A nanobody against a phage-associated protein from Neisseriaceae

A tyrosine in a loop between helices marked the binding site on this phage-associated protein from Neisseriaceae. Around it lay a largely nonpolar surface, bordered by lysines and an arginine, to which a nanobody of 122 residues was fitted. All structures were predicted, and every outcome rested on a computed assessment of the interface, not on a measurement.

Target sequence: MIKQFEIHGGVKKQLQAYLDAQNTDLKTAMDSEPLNREVAAIVHDGLPAMVKKIYSLEKMQKFFWEKKDLMVEFVAARLAAAEKKPKGSKNTNQKKR

Starting nanobody sequence: DVQLVESGGGSVQAGGSLRLSCAASGRIEDFFLVAWFRQAPGKEREFVVAIGILARDTSYADSVKGRFTISVDNAKDTVYLQMNSLKPEDTAVYYCAAFELLGGPGGSKDYWGLGTQVTVSS

Computed backbone of the complex, before any changes:
């Protein structure tokens, strides 16, 4: 089933929007099998097409659930890094020399 | 950004072995998946093997199953491909590719090496 939570601007934003919509955090969501499956699907959707041929949605969903504690740590670290990094809002294409 | 450098390619007779290395300029543990692809002259690039960095789960193309083994050394930020029982049809440029989960605008980011030549003669 295709989710209607397609968000431009990357999978990180889509994942955060999903968690916000569920009124939950990543760790709590990953402990719920239905929510864990949806998180895995959101993350999988952001993989390159060639990787999706190698690493199926089913395989990712199975791994996300069977190793949920491991995946919580892995995903949380990458979400936290994105949240702390300022956007390039003050970056301009600068001409130096 | 991270650079991948392959090494260990060369020429060998059929039945021989080679060990390829893919050294990352950054932390290998930041990747979700590392894979080897190969491309023979006049052919499309094809998948050889992949390893999930976190779980060490592997996937092998049928043509190399049982002959090739992928492994990871986190301390050296390097992925290895041990190639045994080599055949002339294994002749190709071998490329290392690494994929970050949640690393780019679309949710992932891929990195590719420039490749290393493997030539297997009869």

Residues were numbered sequentially along each chain, not by an antibody convention. In the starting model, the binder's CDR1 lay against the target's Tyr55, Phe74 and Arg78, and CDR2 met Tyr55 and the helical surface from Phe63 to Phe74. CDR3 stretched from the target's Met50 to Val11 and Lys12, while framework aromatics covered Met50 and Ile54. Each design added one edit to the working design, the best obtained up to that point, and was compared with it.

The first design changed Leu102 to Ile in CDR3 and left predicted binding about the same. Leucine had rested against the target's Val11, Lys12 and Arg78, with a backbone hydrogen bond to Lys12. Isoleucine lacked that bond but also reached Val43 and Val75, so the differences may have cancelled. The starting sequence remained the working design.

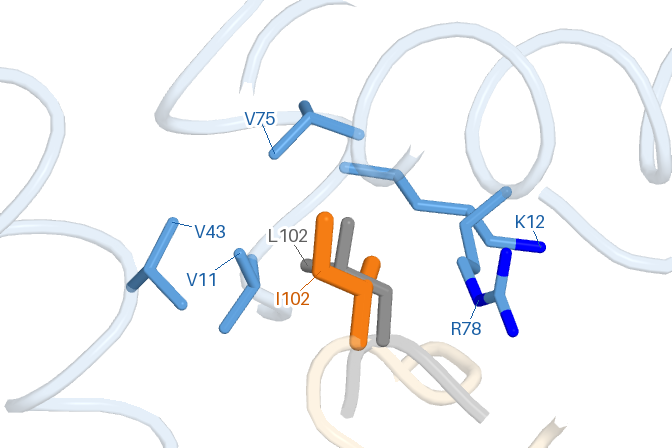
Leu102 to Ile beside the target's Val11, Lys12, Val43, Val75 and Arg78, with the old side chain in gray, the new one in orange and target residues in blue. Only one of the repeated predictions is pictured each time, with dashes for its possible hydrogen bonds; some don't hold up in repeat predictions, and the text doesn't count them.

With Asp57 to His in CDR2, the modelled interaction became weaker. Histidine preserved the hydrogen bond to the target's Tyr55 and also lay against that residue. However, the binder's Ser59 lost its hydrogen bond to the target's Lys59, and the binder's Phe99 came away from Met50. These losses possibly outweighed the new packing, and the edit was dropped.

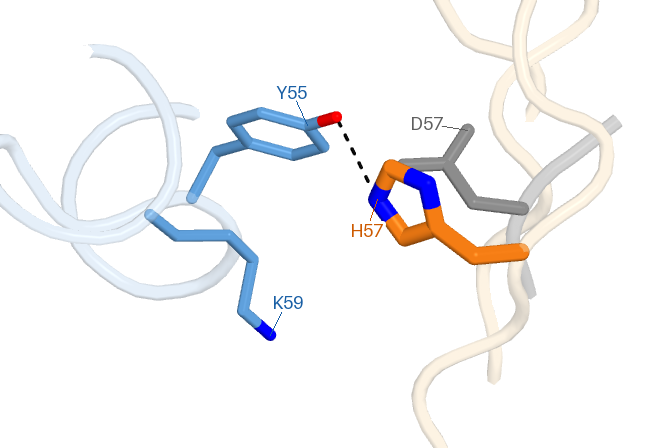
Asp57 to His with the target's Tyr55 and Lys59.

Gly106 to Arg, in CDR3, had no appreciable predicted effect and was not kept. Glycine had only grazed the target's Gly10 and Val11, and arginine merely added a glancing approach to Gly46. The long, charged side chain apparently found no steady partner.

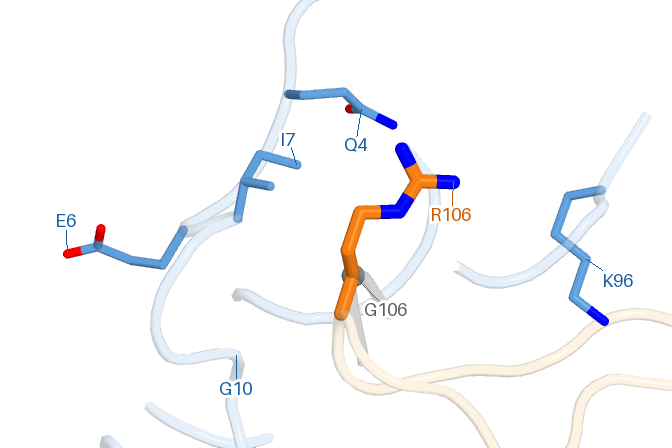
Gly106 to Arg with the target's Gln4, Glu6, Ile7, Gly10 and Lys96.

Changing Phe32 to Met in CDR1 produced a predicted loss. The phenylalanine ring had sat among the target's Tyr55, Met60 and Phe74, whereas methionine made only faint contact with Phe74. A flexible chain probably could not fill this space as the flat ring had, and new contacts from CDR2 did not compensate. Phenylalanine stayed.

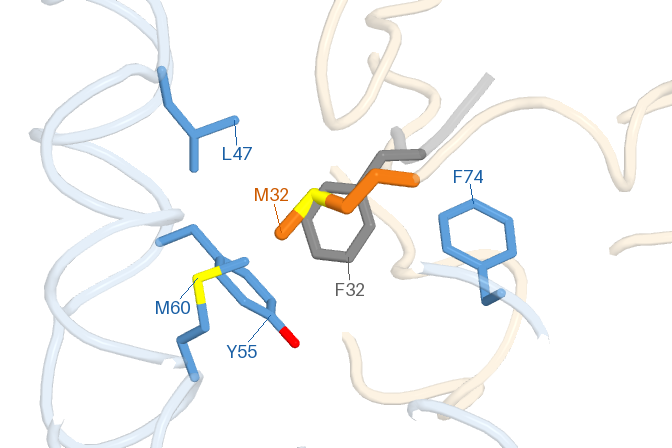
Phe32 to Met among the target's Leu47, Tyr55, Met60 and Phe74.

The modelled interaction grew stronger when the binder's Ala55 was changed to Ile in CDR2. Alanine had touched the target's Phe63, and isoleucine extended from there to Lys67. Lysine is nonpolar along most of its length, so the larger side chain plausibly buried more hydrocarbon surface. This became the working design.

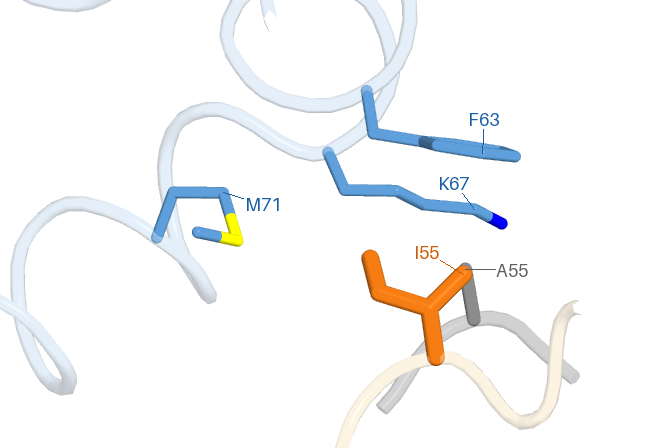
Ala55 to Ile beside the target's Phe63, Lys67 and Met71.

For Leu102 to Phe in CDR3, the predicted effect was negative, and leucine was retained. The ring met the same target residues as leucine did in this model, Val11, Lys12, Arg78 and Leu79, and added Val75. The contacts offered no clear explanation, although a rigid ring may have fitted between the helices less comfortably than a branched aliphatic chain.

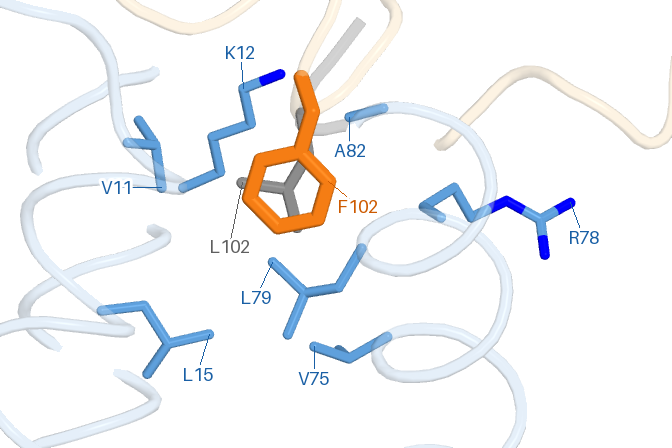
Leu102 to Phe with the target's Val11, Lys12, Val75, Arg78 and Leu79.

The binder's Leu54 to Ile, in CDR2, brought neither a predicted gain nor a loss. Both isomers lay against the target's Leu70 and Phe74, which suggested that this nonpolar patch tolerated either branching pattern. The working design was unchanged.

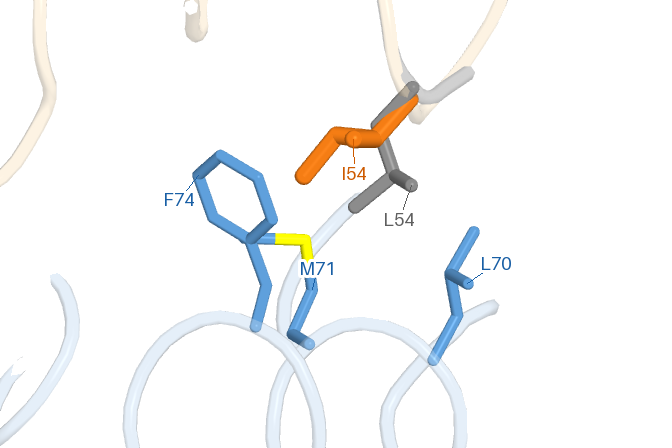
Leu54 to Ile against the target's Leu70, Met71 and Phe74.

Asp30 to Glu in CDR1 made little difference to the modelled interaction. In the working design, aspartate held the target's Arg78 through a backbone hydrogen bond, and the longer glutamate added a salt bridge. Ion pairs exposed to water often contribute little, which might explain why this one brought no benefit. Aspartate was kept.

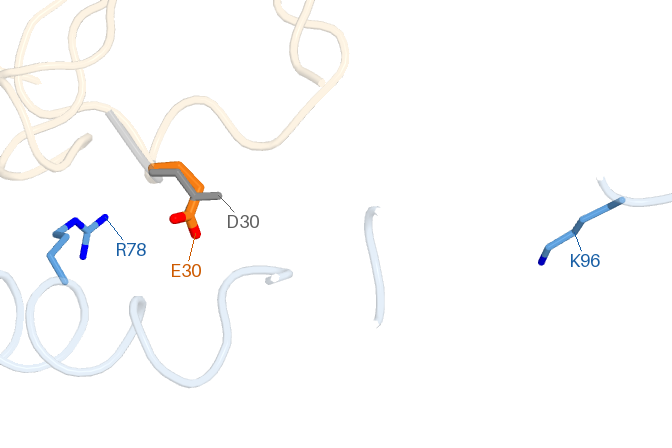
Asp30 to Glu with the target's Arg78 and Lys96.

A predicted loss followed the edit of Leu33 to Phe in CDR1. Phenylalanine maintained leucine's contacts with the target's Val51 and Tyr55 and reached Ile54 as well. At the same time, the binder's Asp57 lost its hydrogen bond to Tyr55, and its Phe99 exchanged Met50 for Pro48. The added bulk seemed to disturb neighbouring interactions, and the edit was set aside.

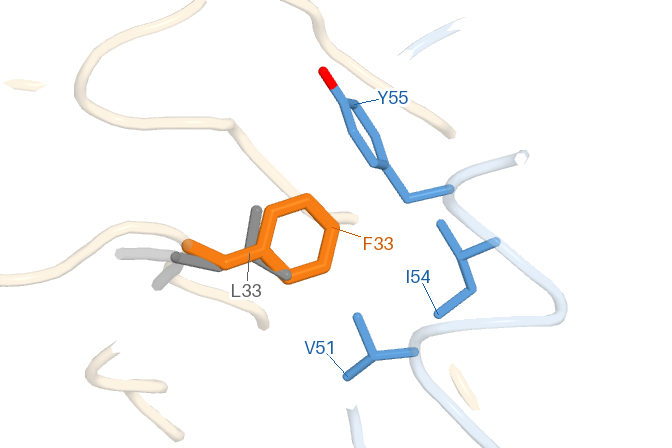
Leu33 to Phe beside the target's Val51, Ile54 and Tyr55.

Gly52 to Trp, in CDR2, had a positive predicted effect. Glycine had made no consistent contact, but the indole ring nestled among the target's Tyr55, Met60, Phe63, Phe64 and Met71. Aromatic and methionine side chains make good partners for a broad ring, and tryptophan most likely filled a hollow that had been left empty. The binder's Asp30 also formed a salt bridge with Arg78, while its Ser59 gave up the hydrogen bond to the target's Lys59. The working design now carried Trp52 and Ile55.

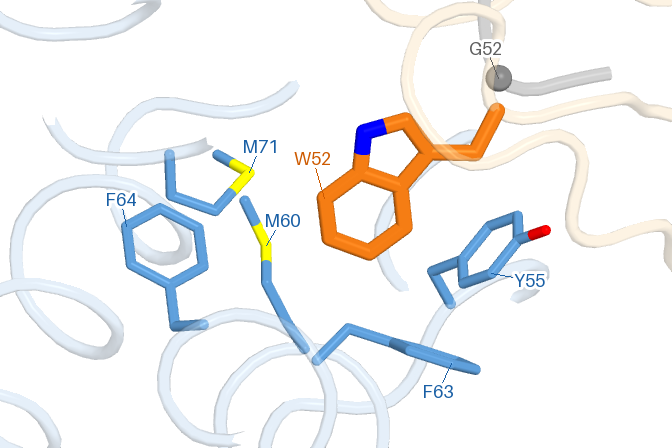
Gly52 to Trp among the target's Tyr55, Met60, Phe63, Phe64 and Met71.

After Glu29 to Ser in CDR1, predicted binding stayed level. Either residue only brushed the target's Phe74 and Arg78, so the negative charge at this position appeared dispensable. The edit was not carried forward.

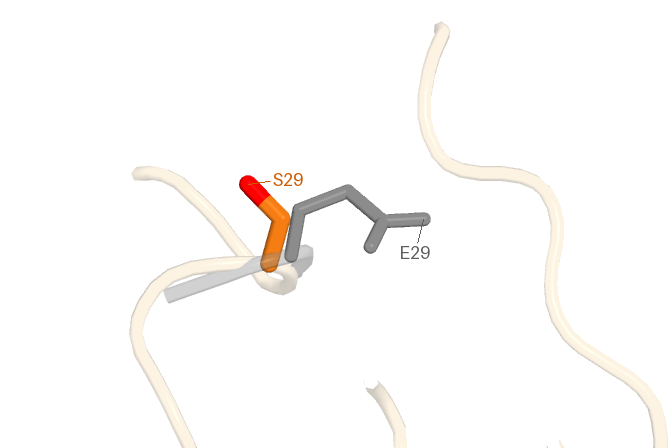
Glu29 to Ser, with no target residue near enough to be drawn.

Leu102 to Ile was then tested in the presence of Trp52 and Ile55, and its predicted effect was again neutral. Isoleucine kept the target's Val11 and Arg78 and gained Val43 and Val75, but relinquished Leu79 and Lys12, including the backbone hydrogen bond. The isomers seemed to occupy the site differently but about equally well, and leucine remained.

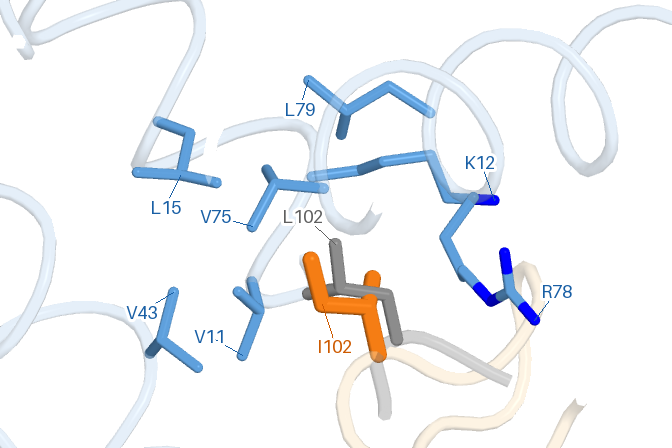
Leu102 to Ile with the target's Val11, Lys12, Val43, Val75, Arg78 and Leu79.

The modelled interaction was essentially unaltered by Phe31 to Leu in CDR1. Unlike its neighbour Phe32, this residue scarcely reached the target, skimming Phe74 both before and after the edit. Its ring presumably contributed little to the interface, and the working design stood.

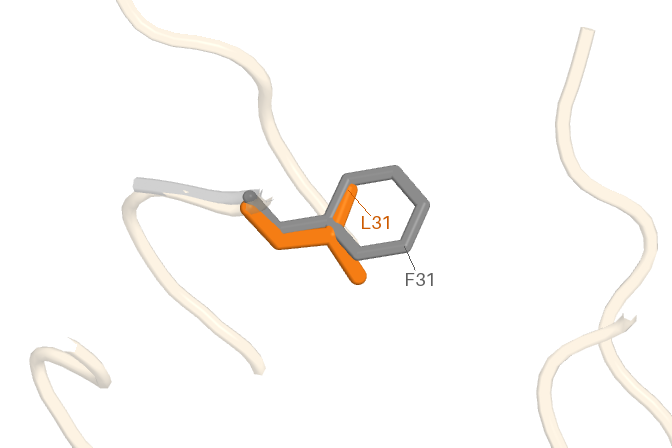
Phe31 to Leu, with no target residue within drawing range.

Leu102 to Asp in CDR3 caused a large predicted loss and was rejected. Leucine's packing against the target's Val11, Lys12, Arg78 and Leu79 disappeared, along with its backbone hydrogen bond, and the nanobody shifted on the target. Aspartate made only marginal contact with Lys12, Arg78 and Ala82. Despite their positive charges, the lysine and arginine seemed to serve here as walls of a nonpolar pocket, where a carboxylate would be costly to bury.

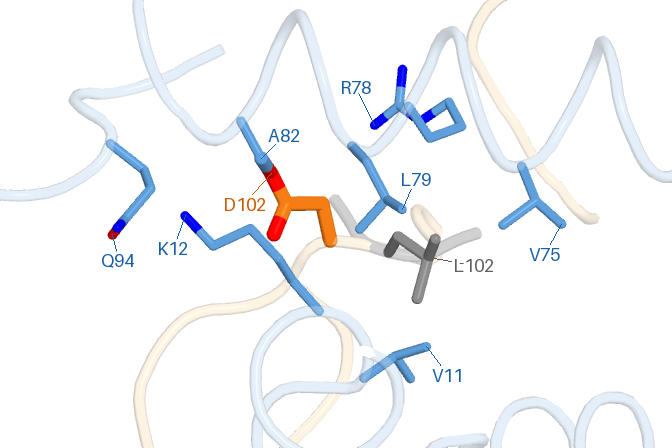
Leu102 to Asp with the target's Val11, Lys12, Arg78, Leu79 and Ala82.

Asp57 to His, now made alongside Trp52 and Ile55 in CDR2, gave a predicted gain. Like aspartate, histidine formed backbone and side-chain hydrogen bonds with the target's Tyr55 and lay against Tyr55 and Phe63, but it lacked the salt bridge to Lys59. The contacts alone did not explain why the earlier outcome was reversed. Possibly the ring suited the more nonpolar surroundings of the edited loop, and the hydrogen bond from the binder's Ser59 was no longer there to be lost. His57 joined the working design.

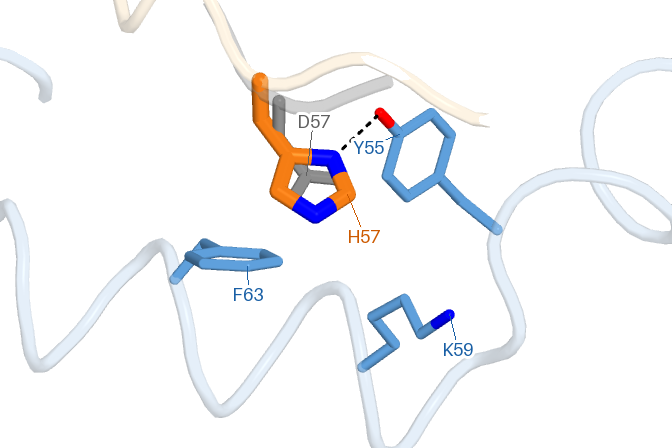
Asp57 to His with the target's Tyr55, Lys59 and Phe63.

With Trp52 to Val in CDR2, the modelled interaction became far weaker. Valine reached only the target's Tyr55, abandoning Phe63, Phe64 and Met71, and the binder's His57 also came away from Phe63. Together with the result for glycine, this implied that the hollow needed a large side chain and that nonpolar character alone was insufficient. Tryptophan was retained.

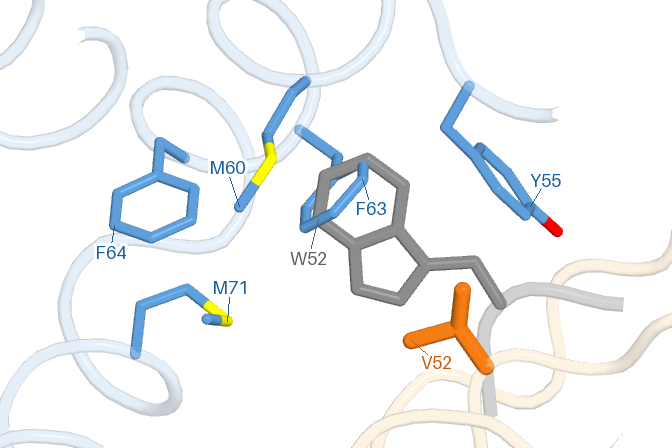
Trp52 to Val among the target's Tyr55, Met60, Phe63, Phe64 and Met71.

The predicted effect of Phe32 to Trp in CDR1 was negative, and the edit was discarded. Tryptophan kept the contacts with the target's Leu47 and Met60 and added Val51 and Phe74, but the binder's Ala50 lost touch with the target's Ile54. Since methionine had also fared worse, this space appeared to match the size and shape of a phenyl ring, with the larger indole perhaps displacing nearby parts of the binder.

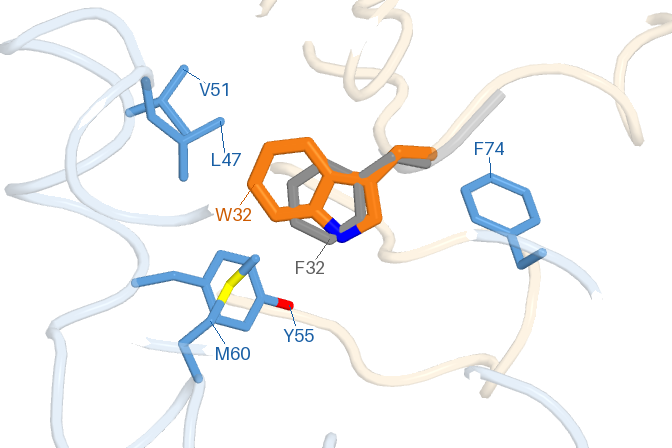
Phe32 to Trp among the target's Leu47, Val51, Tyr55, Met60 and Phe74.

The best design overall therefore carried three edits, all in CDR2: Gly52 to Trp, Ala55 to Ile and Asp57 to His. Its modelled interaction was far stronger than that of the starting nanobody, and its interface was predicted with confidence.

Final nanobody sequence: DVQLVESGGGSVQAGGSLRLSCAASGRIEDFFLVAWFRQAPGKEREFVVAIWILIRHTSYADSVKGRFTISVDNAKDTVYLQMNSLKPEDTAVYYCAAFELLGGPGGSKDYWGLGTQVTVSS

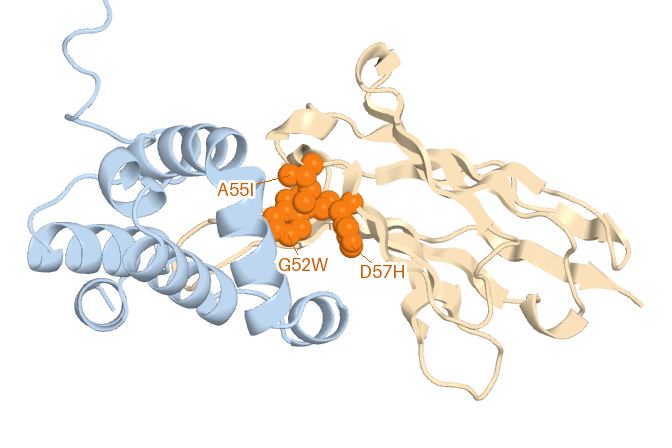
The whole final complex, with the target in pale blue, the binder in pale orange and the side chains that differ from the start as orange spheres.

Taken together, the predictions favored closely fitted nonpolar side chains on this target. Binder position 52 called for a large aromatic among the target's Tyr55, Phe63, Phe64 and Met71, and position 55 preferred isoleucine to alanine beside Phe63 and Lys67. Histidine at 57, hydrogen bonded to Tyr55, was favored only once those two residues were present. Binder position 32 did best with phenylalanine and 33 with leucine, while 54 and 102 accepted leucine or isoleucine. The binder's Phe37, Phe47, Phe99, Leu101 and Trp112 supplied further nonpolar contacts but were never varied.

The predictions argued most strongly against a small residue at binder position 52 and an acidic one at 102. They also disfavored methionine or tryptophan at 32 and phenylalanine at 33 or 102, although the larger rings touched more of the target. The edits at peripheral positions 29, 30, 31 and 106 offered no predicted benefit. Added bulk was favored where the interface appeared to have room, and not where a side chain already fitted.